# Mutations in a minibinder against hydrogenase maturation factor HypA

The surface that this 74-residue minibinder covers on HypA, a hydrogenase maturation factor from Clostridia, consists of an exposed β-strand, the helix beside it and a few adjoining loop residues. Every structure and every effect on binding described here is computed, and none comes from an experiment.

Target sequence: MHELAVTQSILKICIDEGEKYNVKRIKKLNIKVGELTDLVPSCISYYFKIVAKDTIAEEAEINIEKIKVAITCNKCGYKGELGENNYVCPKCKGNNYKIIKGREFYLDTMEVD

Starting binder sequence: QQQLQQLLQQPGLKPRRILRIEIREYEDEDGNEYELRIVNEIIEVEEDGKVIYREEHRYVYKNGELIEYEYRVQ

Predicted complex (target, then binder):
Amino acid sequence: MHELAVTQSILKICIDEGEKYNVKRIKKLNIKVGELTDLVPSCISYYFKIVAKDTIAEEAEINIEKIKVAITCNKCGYKGELGENNYVCPKCKGNNYKIIKGREFYLDTMEVD
Amino acid sequence: QQQLQQLLQQPGLKPRRILRIEIREYEDEDGNEYELRIVNEIIEVEEDGKVIYREEHRYVYKNGELIEYEYRVQ
Repeated sequence: MHELAVTQSILKICIDEGEKYNVKRIKKLNIKVGELTDLVPSCISYYFKIVAKDTIAEEAEINIEKIKVAITCNKCGYKGELGENNYVCPKCKGNNYKIIKGREFYLDTMEVD
Repeated sequence: QQQLQQLLQQPGLKPRRILRIEIREYEDEDGNEYELRIVNEIIEVEEDGKVIYREEHRYVYKNGELIEYEYRVQ
């Protein structure tokens, strides 16, 4: 569902930008996915191989990097990551913070011919 | 460009071409939304795992119109 739609949107960017820059073949894609998106990297990779068939991205190596949740704490000013399975500020242990990373996804780079 | 062409005459040296694409939406002081599309085109040549040549082209598009261009060779 949303992994397929995300994958199709990334492919569209690859093709549109590839046309603008006269790309012949995409060799490698680096994609970043936030932990809070609920997007599963293996599902994105799986769908990409299917949807990229017969395109300039068909043979592209897919590398997906997770973006860890990061915060700015409203109480103590800590700015950084939460760590795995944590819901509190690592410094003051409070829960009054703003999430600044972890909800985004995007195409980072593509290595091309 | 001339330096890159000279390097590519050497056997076994091949360029890598990398595109970094950032698309960001902003709001100006009057509340109008606009899009910046920032493309960095990087051409590198490696020898024995070391980058021996790098050039970088940076294009900034505002709502599809090229508004900035920068070229750098290292």

In the starting model, the binder's first strand pairs with the target strand, with backbone hydrogen bonds from binder R17 and L19 to target V112 and M110, respectively. Binder R37, V39, Y59 and Y61, on the second and third strands, meet the target helix around E17, K20 and Y21. Each mutant is made from and compared with the template, meaning the best design so far.

## N40S

Replacing N40 with serine on the binder's second strand has a positive predicted effect, and the mutant becomes the template. Neither side chain keeps a contact with the target, so the contacts do not explain the gain.

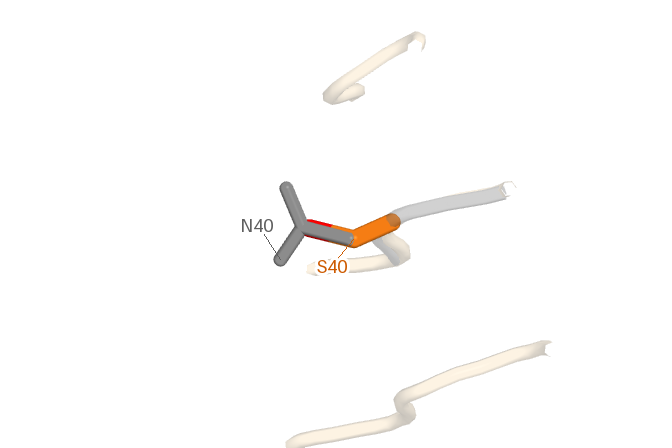
N40S, with the old side chain in gray and the new one in orange; target residues, blue in these close-ups, are too distant to appear here. Throughout, dashed lines are the polar contacts of just the one model drawn; the description keeps to bonds found in a majority of the models.

## E47K

The charge reversal E47K, also on the second strand, leaves the modelled interaction about the same and is not kept. Both the glutamate and the lysine lack a lasting contact with HypA.

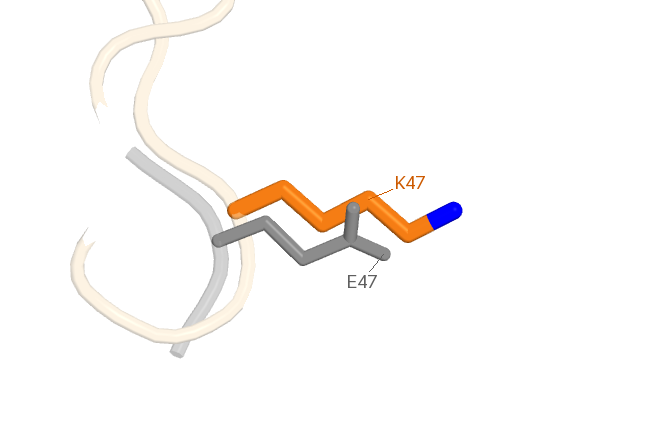
E47K, with no target residue near enough to draw.

## R16Q

R16Q, on the first strand, is expected to hurt binding. In the template, R16 lies against target E111 and forms a salt bridge with it. Glutamine instead hydrogen-bonds to target K27, and binder I18 also loses its packing against E111. Binder R17 gains a hydrogen bond to the backbone of target D113, but the new bonds apparently do not make up for the losses at E111.

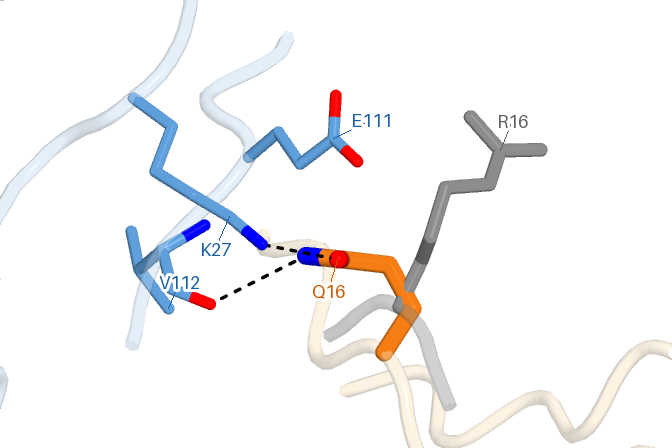
R16Q with target K27, E111 and V112.

## I21K

With I21K on the first strand, the modelled interaction gets much weaker. The isoleucine rests against target E17, whereas the mutant cannot be placed reliably on HypA. Although lysine might seem a good partner for a glutamate, the result suggests that this spot needs nonpolar packing.

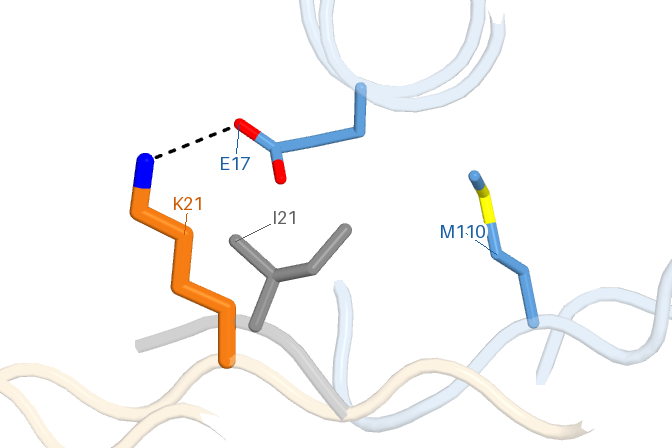
I21K with target E17 and M110.

## R16N

The predicted effect of R16N is negative. Asparagine hydrogen-bonds to target K27 and E111, replacing the arginine's packing and salt bridge with E111. Both neutral amides fall short, which points to a preference for a long, positively charged side chain.

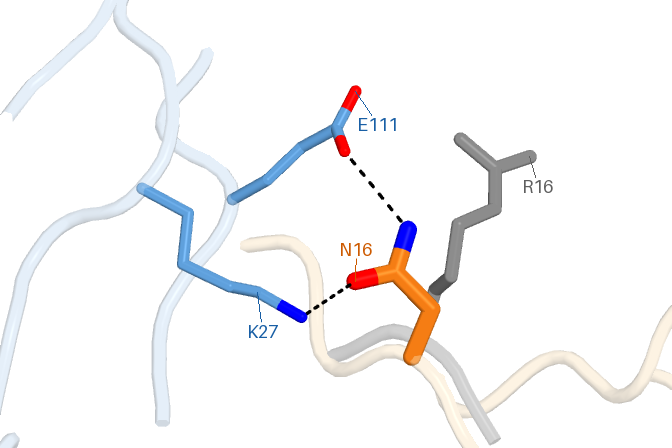
R16N with target K27 and E111.

## I18E

Changing first-strand I18 to glutamate weakens the modelled interaction. Isoleucine covers target T109 and E111; glutamate still touches T109 and adds a hydrogen bond to it, but no longer packs against E111. Binder R16 also loses its salt bridge to E111, so the added negative charge may disturb that neighboring pair.

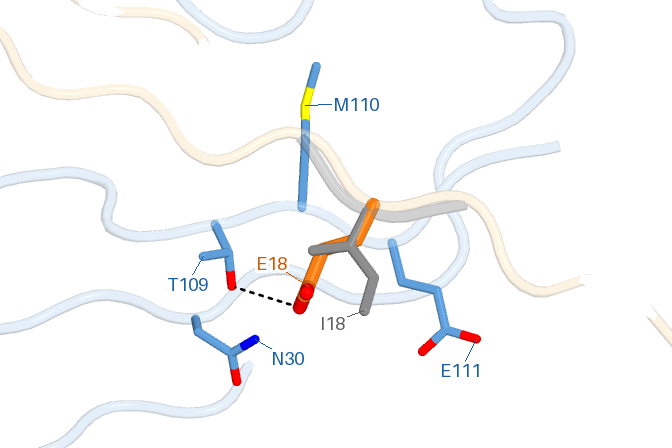
I18E with target N30, T109, M110 and E111.

## R20K

R20K makes little difference to predicted binding, and the template keeps its arginine. Lysine reproduces both contacts of this first-strand position, the salt bridge to target D108 and the packing against T109. Either positive side chain seems adequate.

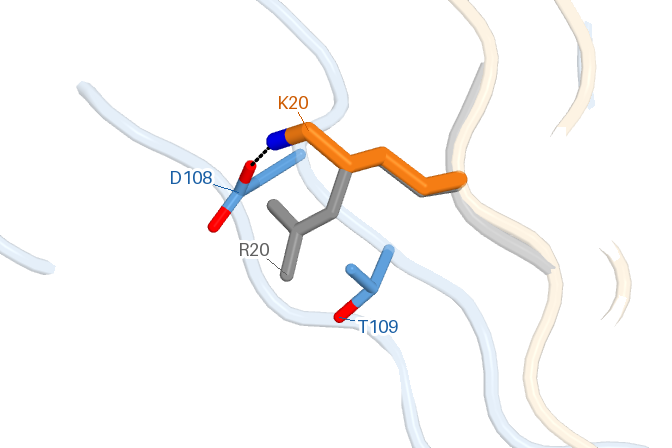
R20K with target D108 and T109.

## E22P

Proline in place of binder E22 has a strongly negative predicted effect. The glutamate has no persistent target contact, yet the mutant has no dependable binding position. Proline lacks a backbone NH and fits β-strands poorly, so it probably distorts the first strand, which pairs with HypA.

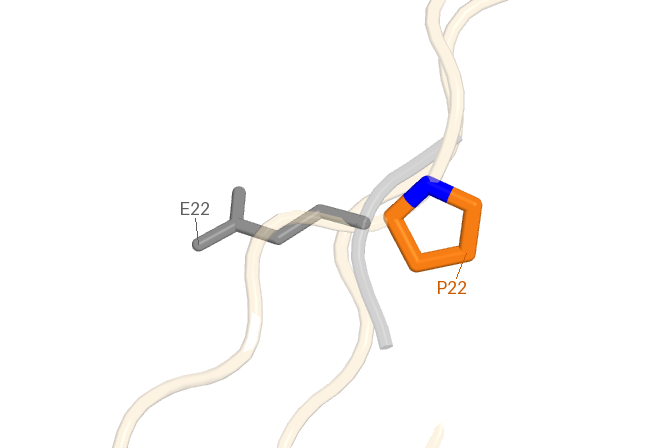
E22P, with no target residue close enough to show.

## R17L

R17L is expected to hurt binding greatly. Besides pairing with and lying against target V112, this first-strand arginine hydrogen-bonds to the backbone of target Y21 at the end of the helix. A leucine side chain cannot supply that bond, which may be why the mutant's placement is uncertain.

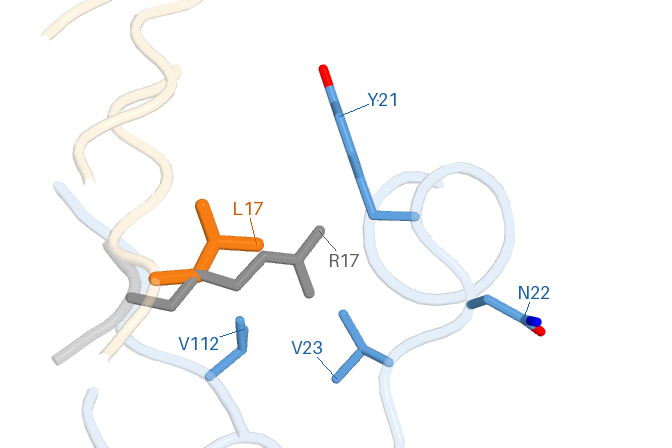
R17L with target Y21, N22, V23 and V112.

## R17E

Glutamate at binder position 17 makes the modelled interaction far weaker, and no reliable complex emerges. Polarity alone seems insufficient: a carboxylate reverses the charge and cannot donate the arginine's hydrogen bond to the backbone of target Y21.

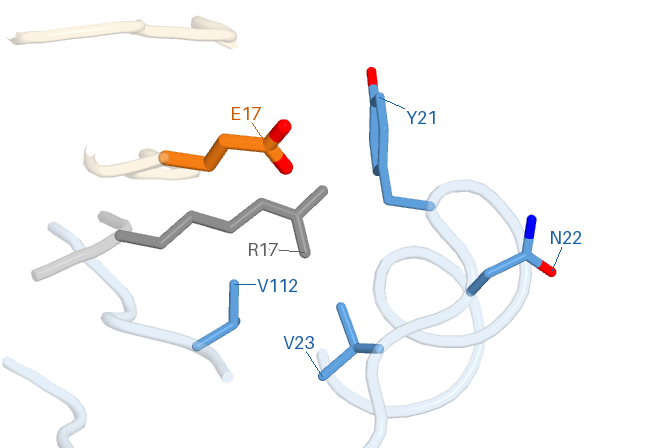
R17E with target Y21, N22, V23 and V112.

## R17F

For R17F, the predicted effect is large and negative. An aromatic ring could in principle cover target V112 as the arginine does, but it offers no donor for the Y21 backbone. The mutant's position is too uncertain to assign new contacts.

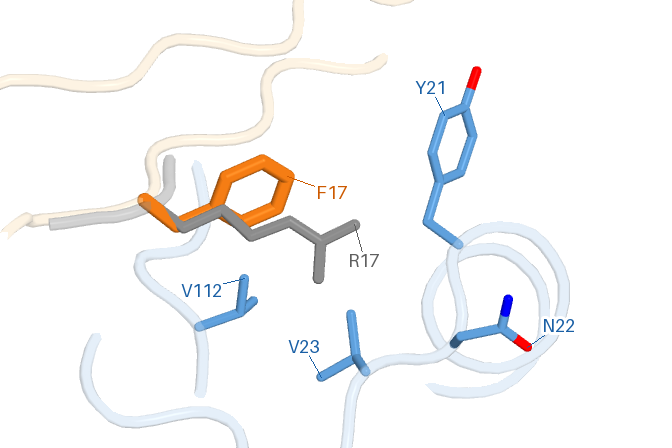
R17F laid onto the template's pose, with target Y21, N22, V23 and V112.

## E41R

The modelled interaction weakens sharply with E41R on the second strand. The glutamate only grazes target Y21, and the mutant has no trustworthy placement, so the contacts leave the size of the loss unexplained.

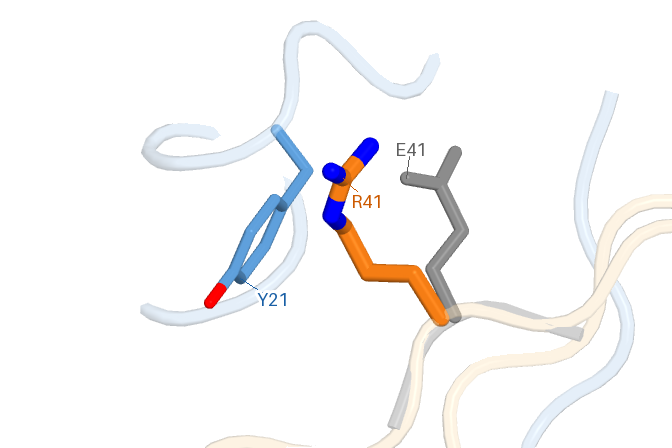
E41R with target Y21.

## V39M

V39M, on the second strand, is expected to hurt. Methionine lies against target Y21 as valine does, but binder Y61 loses its hydrogen bond to Y21 and binder R37 loses its packing against target E17. The longer side chain may crowd its neighbors along the helix.

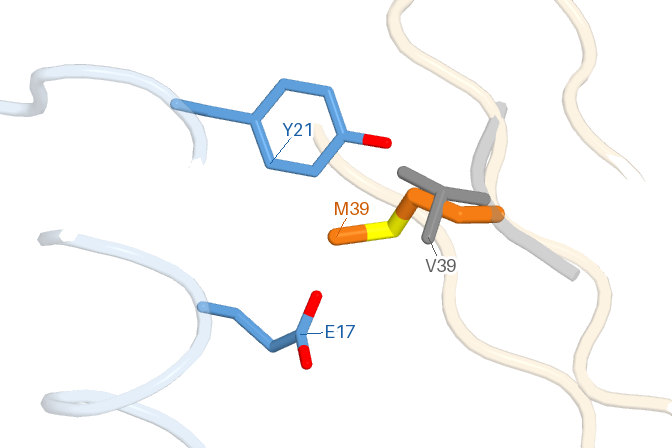
V39M with target E17 and Y21.

## R17I

Isoleucine in place of binder R17 has a strongly negative predicted effect and leaves the binding position unresolved. Isoleucine generally suits β-strands, but that apparently cannot replace the arginine's reach to the backbone of target Y21.

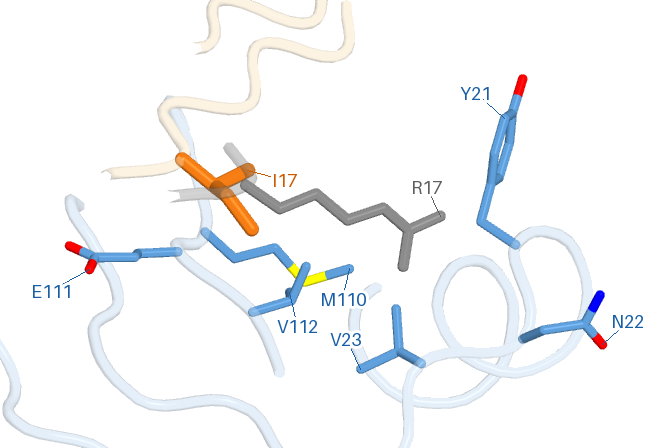
R17I laid onto the template's pose, with target Y21, N22, V23, M110, E111 and V112.

## R37Y

Predicted binding is essentially unchanged by R37Y, which is not carried forward. On the second strand, arginine forms a salt bridge with target E17 but sits near the like charge of target K20. Tyrosine removes that charge and still lies against E17, now with a hydrogen bond. Binder Y61 gains a hydrogen bond to K20, while binder I21 gains a backbone bond to target D108 and loses its contact with E17. These changes appear to cancel.

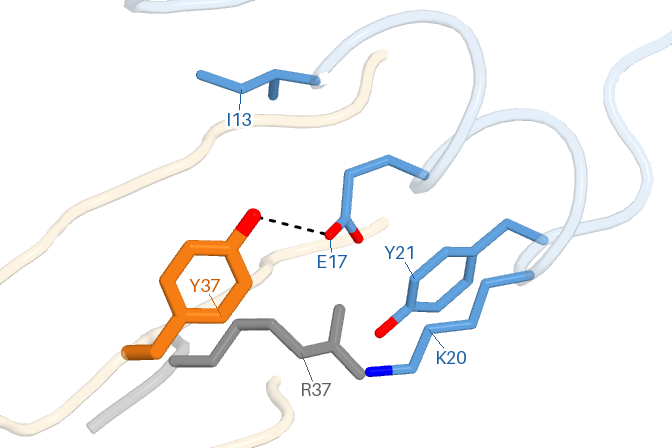
R37Y with target I13, E17, K20 and Y21.

## L19E

L19E makes the modelled interaction much weaker. The first-strand leucine sits against target Y21 and M110, spanning helix and strand, and its backbone pairs with M110. The mutant cannot be positioned with confidence, plausibly because burying a carboxylate between these side chains is costly.

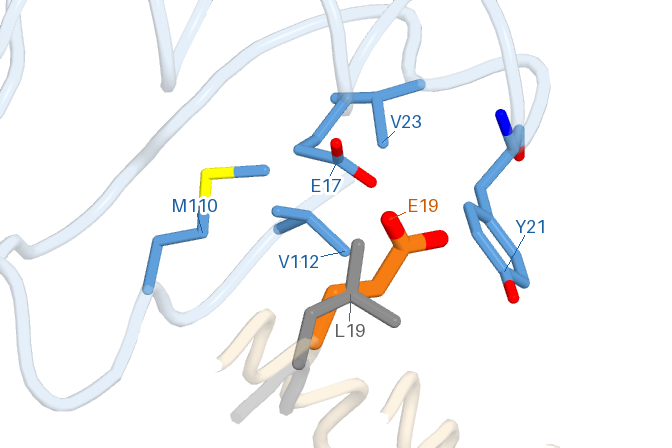
L19E laid onto the template's pose, with target E17, Y21, V23, M110 and V112.

## Y61R

With Y61R on the third strand, the modelled interaction gets much stronger, and the mutation joins N40S in the template. Arginine keeps the hydrogen bond to target Y21 and adds packing against target K20, despite their like charges.

Elsewhere, binder I21 gains a backbone bond to target D108 and a contact with M110, and binder I23 reaches target I13. Binder R16 and R37 lose their packing against target E111 and E17, respectively, but keep their salt bridges. The benefit may owe as much to the longer strand pairing and added nonpolar contact as to the arginine's own contacts.

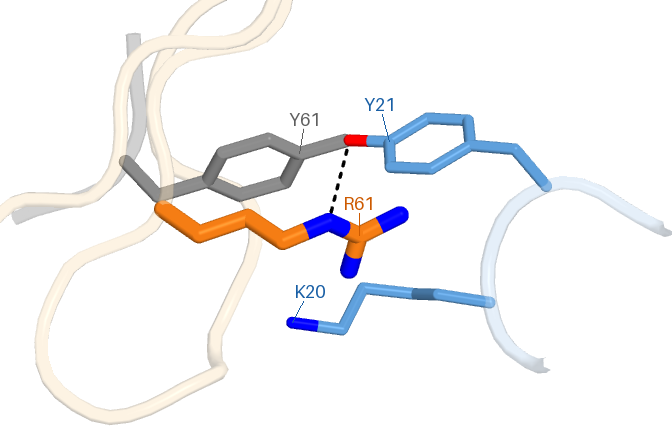
Y61R with target K20 and Y21.

## R17I on the Y61R template

On the new template, R17I is again expected to hurt greatly. Binder R17 still links target V112 to the Y21 backbone, and without it no dependable complex is modelled. The contacts gained with Y61R do not appear to compensate.

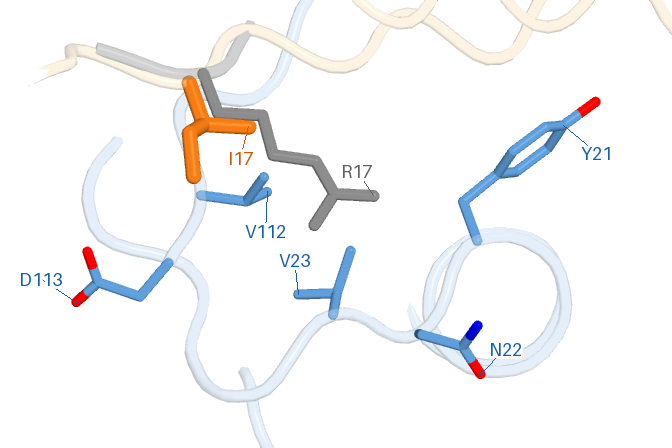
R17I laid onto the new template's pose, with target Y21, N22, V23, V112 and D113.

## The design with N40S and Y61R

The best design overall carries N40S and Y61R. Its predicted binding is much stronger than that of the starting design, and its interface is modelled with confidence.

Final binder sequence: QQQLQQLLQQPGLKPRRILRIEIREYEDEDGNEYELRIVSEIIEVEEDGKVIYREEHRYVRKNGELIEYEYRVQ

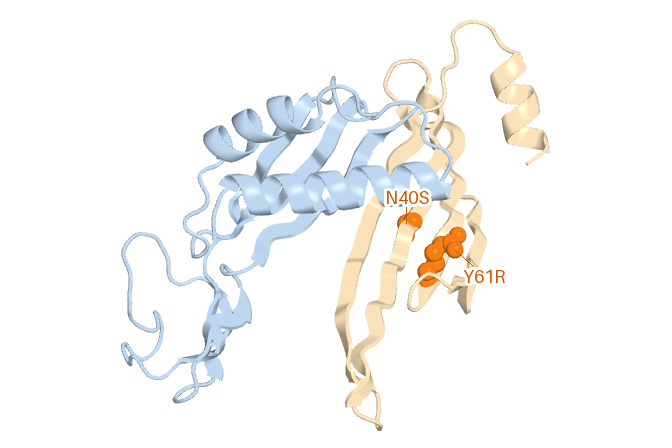
The final complex, with HypA in pale blue, the binder in pale orange and the side chains changed by N40S and Y61R as orange spheres.

## What HypA wants from a binder

The predictions favor a binder strand that pairs with target V112, M110 and D108 through binder positions 17, 19 and 21. Position 17 favors arginine, which reaches the backbone of target Y21, over leucine, isoleucine, phenylalanine or glutamate. Nonpolar L19 and I21 fill the space between the target's helix and strand, and I23, which is not varied, extends that contact at target I13. On the strand's other face, the models favor R16 opposite target E111, nonpolar I18 over T109 and E111, and arginine or lysine at position 20 opposite D108.

Along the target helix, they favor valine over methionine at binder position 39 and arginine over tyrosine at 61, while 37 accepts arginine or tyrosine. Binder Y59 rests against target Y21 but is untested. The predictions argue against negative charge at binder positions 18 and 19, lysine at 21 and proline within the pairing strand. They also favor S40 and disfavor arginine at 41, although those binder positions make little or no contact with HypA.